Side-chain choices in a nanobody against a DUF2147 domain-containing protein

Target sequence: MWRNPKDNVRVEIKSCGASTCGVVVYASPKAQADARKSGYDTLIGQQLLREFEPIGNGAMRGKVFVPTLKVTLSGTAEFIDARTMRAKGCVLGKVLCKSQIWTRVDTVTAGTSRVSS

Starting nanobody: EVQLVESGGGLVQPGGSLRLSCAASGFRITTLTFIHWVRRAPGKGEELVARNFPFIDLTYYADSVKGRFTISADISKNTAYLQMNSLRVEDTAVYYCARPSGSRRRPRLRRYFYHWGQGTLVTVSS

Predicted complex (target, then binder):
Amino acid sequence: MWRNPKDNVRVEIKSCGASTCGVVVYASPKAQADARKSGYDTLIGQQLLREFEPIGNGAMRGKVFVPTLKVTLSGTAEFIDARTMRAKGCVLGKVLCKSQIWTRVDTVTAGTSRVSS
Amino acid sequence: EVQLVESGGGLVQPGGSLRLSCAASGFRITTLTFIHWVRRAPGKGEELVARNFPFIDLTYYADSVKGRFTISADISKNTAYLQMNSLRVEDTAVYYCARPSGSRRRPRLRRYFYHWGQGTLVTVSS
Repeated sequence: MWRNPKDNVRVEIKSCGASTCGVVVYASPKAQADARKSGYDTLIGQQLLREFEPIGNGAMRGKVFVPTLKVTLSGTAEFIDARTMRAKGCVLGKVLCKSQIWTRVDTVTAGTSRVSS
Repeated sequence: EVQLVESGGGLVQPGGSLRLSCAASGFRITTLTFIHWVRRAPGKGEELVARNFPFIDLTYYADSVKGRFTISADISKNTAYLQMNSLRVEDTAVYYCARPSGSRRRPRLRRYFYHWGQGTLVTVSS
């Protein structure tokens, strides 16, 4: 399980068919409220990372979904170490890119039983 | 030069088992290494059988082989493995191991990024 810098969203990275996806498994109360304002009953279960495929050692490329903008961007993920992933998303091809450091939370109790669902 | 050499194929009866090996040279298999097993049956295209990325414990199996095949690696021997149990006639194919070969600097050639071995034939027949 991986958390964004603000820890208001956490995703599980898993296989989705022959490709890899990132599915929201936790969202803060505020993140949930913002999703509802954008027309989603819940953020839980949404694929933020879609159709990711390997492009080298420790790196993957795919699509990133931004729910508040309802757009899908080109993205990459690079695993820097066992607990650190750099996620990058770009708009307008590669004109504007932003990157974030996501941190692994992979203890069984923290990753699988933390939230009431 | 980067090489992948498959071995361990052969003729086996339905219900039998085989373990395929993929010996790597010219690079080191690490926990950051994506390893793929792909098969090509007569008259059919390529099918991705299994993929492993140990760094985040991410493993994929095709539905046709789930519960019967297990992908693994031994880093100290620089070798990846595919354990195939409960083999069926439809598992007959040439099996290849593969890895992404490209740099992130050149993502446009995704299909050409994989280094492939020469293949090892698995025949499942009575």

The site comprised several target strands and adjoining loops, offering hydrophobic side chains (Trp2, Pro54, Ile55, Met60, Phe79) and accessible backbone around Gly58. Numbering is sequential along each chain, and mutations always refer to the binder. All structures and binding effects were computed, so however reasonable they seem, they remain unmeasured predictions. Each round began from the best design so far, the parent sequence.

1. Arg108→Leu in CDR3 left predicted binding about unchanged. The arginine had no stable contact, and leucine only grazed target Arg61. Two hydrogen bonds from the CDR2 backbone disappeared without evident cost. The parent sequence was kept.

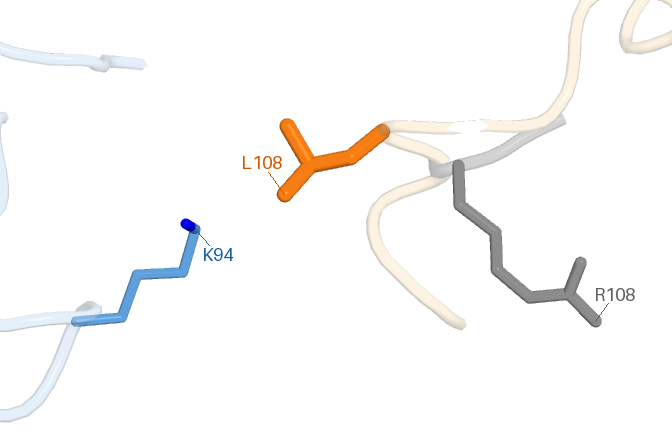
Arg108→Leu with target Lys94, showing the old side chain in gray, the new in orange and the target in blue. Each close-up shows one of several predicted models, with close polar atoms joined by dashes; the text follows the consensus of the predictions, so the two can differ.

2. Ser103→Met with Arg110→Asp was computed to be roughly neutral and was not adopted. Binder residue 103 still brushed target Ile55. Replacing Arg110 removed both a salt bridge to target Glu53 and a like charge near target Arg61, effects that may have cancelled.

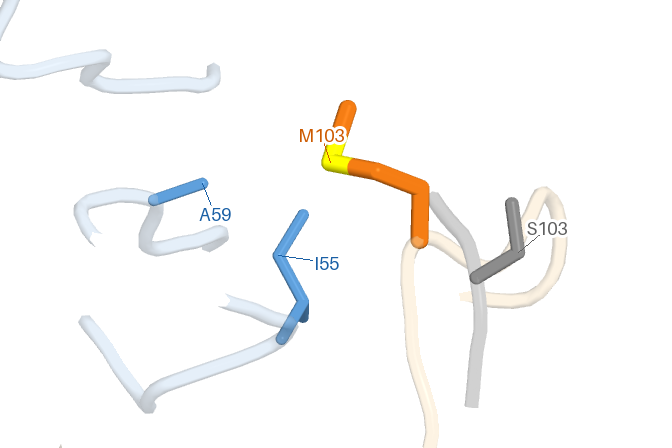
Ser103→Met with target Ile55 and Ala59.

3. Leu32→Asn with Leu58→Gln was strongly disfavored by the calculation, which found no reliable binding mode. Binder Leu32 had rested against target Gly58, and binder Leu58 against target Lys14 and Thr20. Amides are costly to bury without hydrogen-bond partners, which may have mattered at either position.

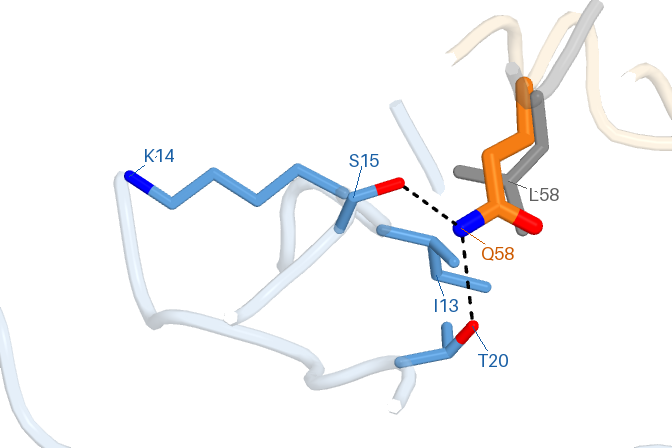
Leu58→Gln with target Ile13, Lys14, Ser15 and Thr20.

4. With Thr31→Ser and Leu32→Lys in CDR1, the nanobody was predicted to bind more tightly, and both entered the parent sequence. Position 31 made no lasting contact either way. Lys32 kept the backbone hydrogen bond to target Gly58 and added bonds to the backbone of target Phe79 and Ile80, plausibly because its long chain could carry an amino group to their carbonyls. Among shifts elsewhere, binder Asp57 gained a salt bridge to target Arg104.

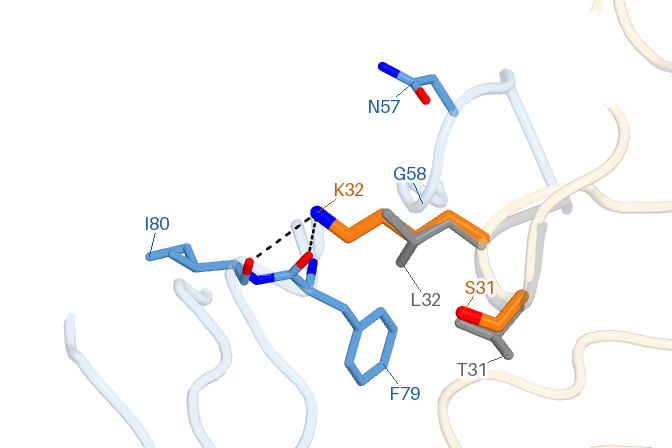
Leu32→Lys and Thr31→Ser with target Asn57, Gly58, Phe79 and Ile80.

5. Phe53→Ile, Ile56→Asn and Gly102→Tyr greatly reduced predicted binding, leaving no dependable pose. Binder Phe53 and Ile56 had together covered target Phe79 and reached Gly58 and Trp2, while binder Gly102 had bonded backbone to backbone with target Ile55. Lost hydrophobic cover or crowding at the former glycine could have been responsible.

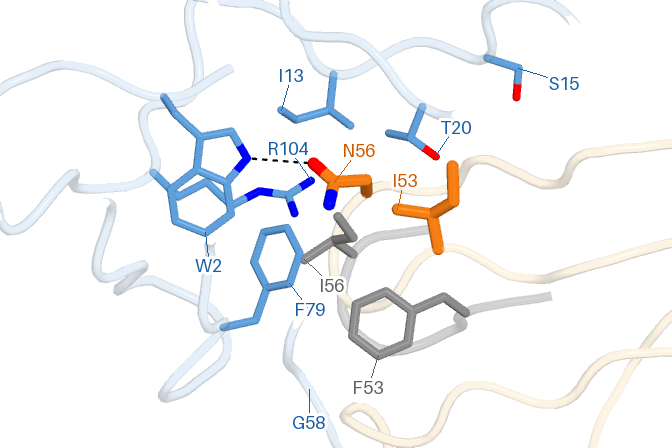
Ile56→Asn and Phe53→Ile with target Trp2, Ile13, Gly58 and Phe79.

6. Phe53→Leu alone underperformed in silico. Leucine still met target Gly58 but no longer packed against Phe79, suggesting that the aromatic ring was needed to span both. The salt bridge to target Arg104 also disappeared.

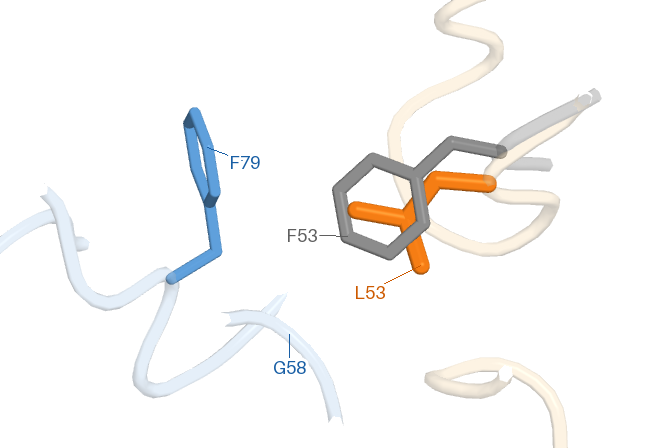
Phe53→Leu with target Gly58 and Phe79.

7. Combining Phe53→Leu with Arg104→Gly was computed to be unfavorable. Leucine scarcely reached target Phe79, again pointing to the missing ring. In CDR3, a backbone hydrogen bond to target Arg61 gave way to glancing contacts from the glycine.

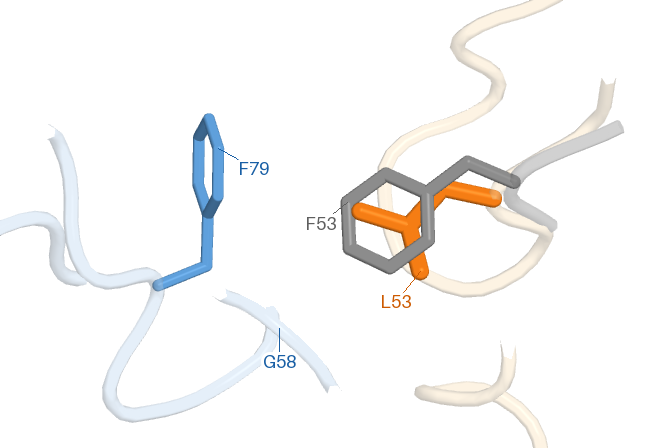
Phe53→Leu beside target Gly58 and Phe79.

8. The variant with Phe34→Leu and Phe55→Asn was predicted to bind far more weakly and could not be placed with confidence. Binder Phe34 had lain against target Pro54, Gly58 and Met60, and binder Phe55 along target Phe79 to Ala82. Removing both rings probably weakened two patches at once.

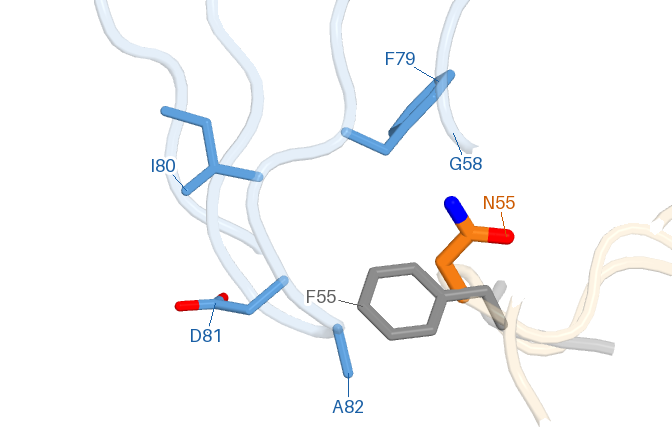
Phe55→Asn with target Phe79, Ile80, Asp81 and Ala82.

9. Arg51→Glu with Leu58→Tyr was heavily disfavored by the calculation, and no convincing complex emerged. Binder Arg51 had contacted target Pro54 and hydrogen-bonded to the backbone of target Ala18, a bond that glutamate cannot donate. Tyrosine may also have been too bulky beside target Lys14 and Thr20.

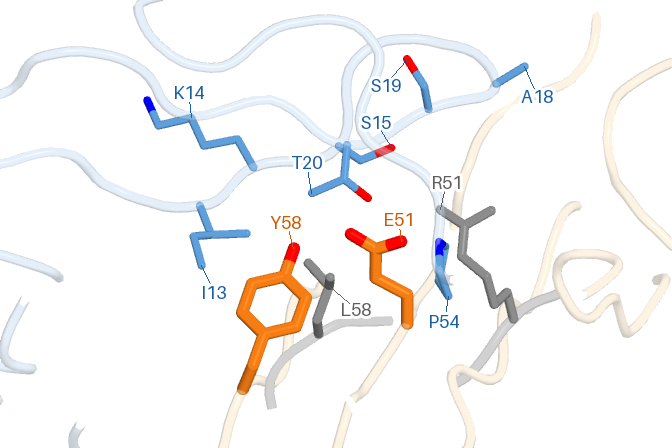
Leu58→Tyr and Arg51→Glu with target Lys14, Ala18, Thr20 and Pro54.

10. After Phe53→Ala and Ile56→Leu, predicted binding was reduced. Alanine held no stable contact, and Leu56 kept target Phe79 but lost Trp2. Binder Phe55 also lost its packing along target Ile80 to Ala82, as though these CDR2 side chains supported one another.

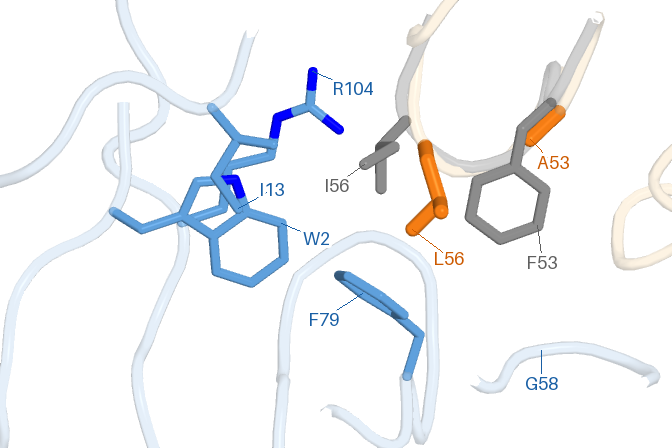
Ile56→Leu and Phe53→Ala with target Trp2, Gly58 and Phe79.

11. Lys32→Leu, Phe55→Leu and Ser103→Tyr together far outperformed the parent sequence in silico and were carried forward. Leu32 packed against target Asn57 and Gly58 but gave up the bonds to Phe79 and Ile80. Leu55 retained target Phe79, Asp81 and Ala82 while losing Ile80, and Tyr103 had no settled contact in this model. The contacts did not explain so large a gain.

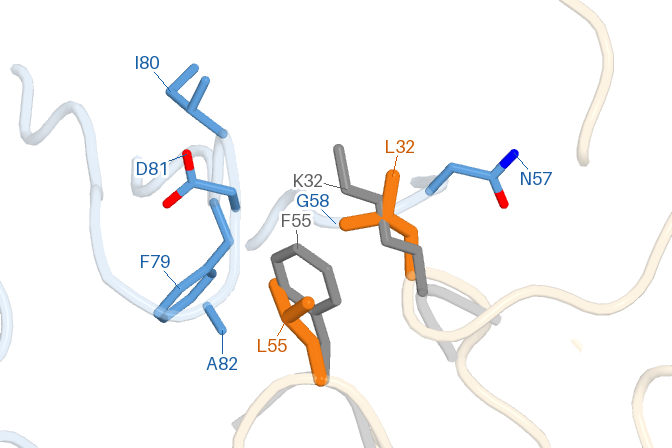
Phe55→Leu and Lys32→Leu with target Asn57, Gly58 and Phe79 to Ala82.

12. Arg51→Gly with Tyr112→Phe was computed to be highly unfavorable, with no trustworthy pose. Glycine removed the side chain that had linked target Ala18 and Pro54, while phenylalanine removed a hydroxyl from a ring lying against target Ile55. The arginine seemed the larger loss, though it was not tested alone.

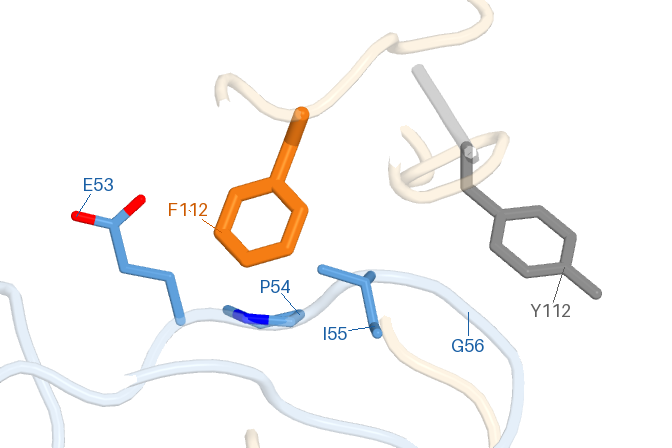
Tyr112→Phe, overlaid on the parent's pose, with target Glu53 to Gly56.

13. With Arg51→Leu, Pro100→Trp and Ser101→Tyr, predicted binding fell sharply and the placement became uncertain. Leucine could not supply the hydrogen bond to target Ala18. Two large rings may also have crowded target Pro54 to Gly56, where proline had fitted and serine had made light contact.

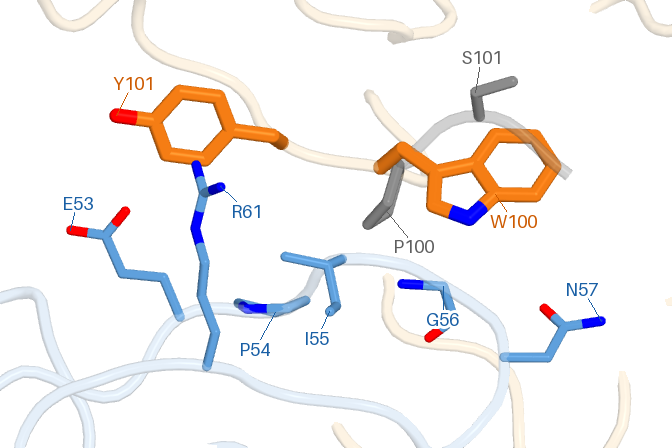
Pro100→Trp and Ser101→Tyr with target Pro54, Ile55, Gly56 and Arg61.

14. Leu32→Lys alone was favored by the calculation and joined the parent sequence. Lysine preserved leucine's contacts with target Asn57 and Gly58 and added a hydrogen bond to the backbone of target Ile80, the likely benefit. The gain in round 11 therefore probably came from Leu55, Tyr103 or both.

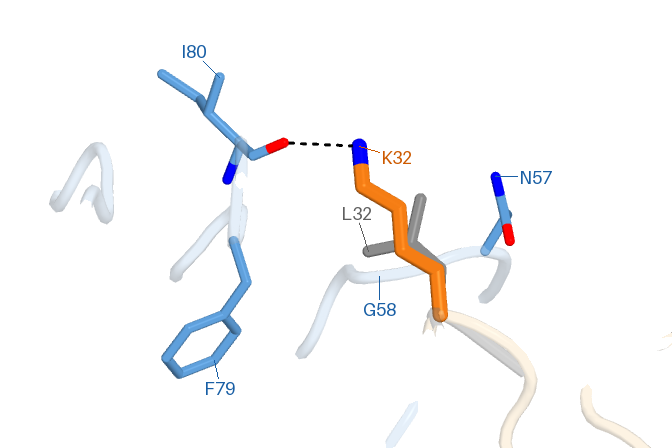
Leu32→Lys with target Asn57, Gly58, Phe79 and Ile80.

15. Phe34→Met, Ile56→Met and Tyr114→Ala underperformed in silico by a wide margin. Met34 lost target Met60, Met56 added target Ile13, and Ala114 gave up a faint contact with target Pro54. Packing against target Ser15, Thr20 and Ile55 also thinned, so the more flexible or smaller side chains may have loosened the wider interface.

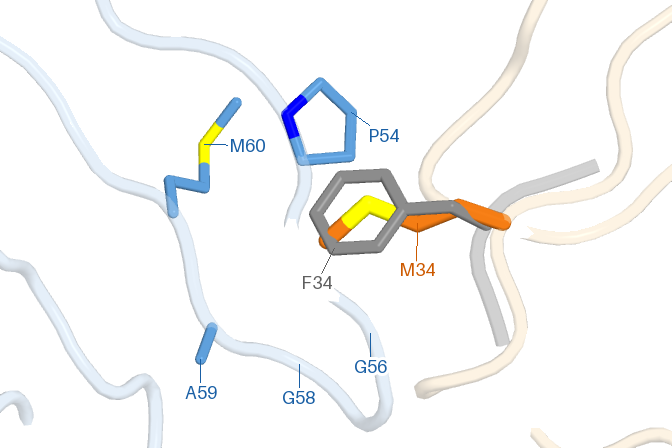
Phe34→Met with target Pro54, Gly58 and Met60.

The best design came from round 14. It carried Thr31→Ser, Leu32→Lys, Phe55→Leu and Ser103→Tyr, had a confidently modelled interface, and was predicted to bind far more tightly than the starting nanobody.

Final sequence: EVQLVESGGGLVQPGGSLRLSCAASGFRITSKTFIHWVRRAPGKGEELVARNFPLIDLTYYADSVKGRFTISADISKNTAYLQMNSLRVEDTAVYYCARPSGYRRRPRLRRYFYHWGQGTLVTVSS

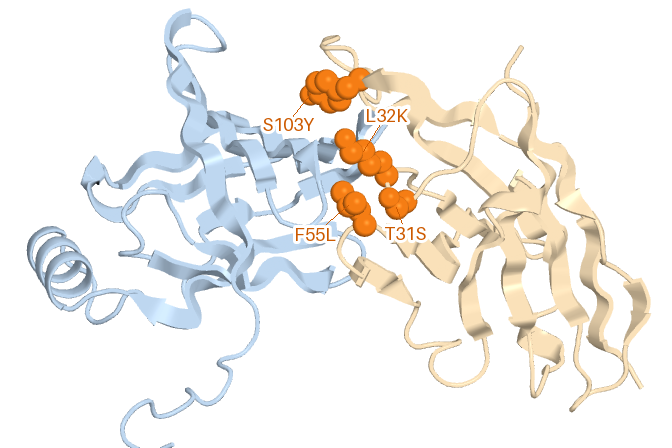
The final complex, with the target pale blue, the binder pale orange and side chains that differ from the start as orange spheres.

Overall, the predictions favored a hydrophobic CDR2 cluster around target Phe79, with an aromatic ring at binder position 53 alongside Leu55 and Ile56. At binder position 32 they preferred lysine, which could both pack and donate a hydrogen bond to the target backbone. The best model also set binder Phe34 against target Pro54 and Met60, binder Arg51 on the backbone of target Ala18, and binder Leu58 against target Lys14 and Thr20. In its CDR3, compact Pro100 and Gly102 joined the rings of Tyr103 and Tyr112 around target Ile55.

The clearest change to avoid was loss of the binder's Phe53 ring. The predictions also disfavored variants that replaced binder Arg51 or Phe34, put amides in the hydrophobic contacts, or added bulk at binder positions 100 to 102, although those changes were tested only in combinations.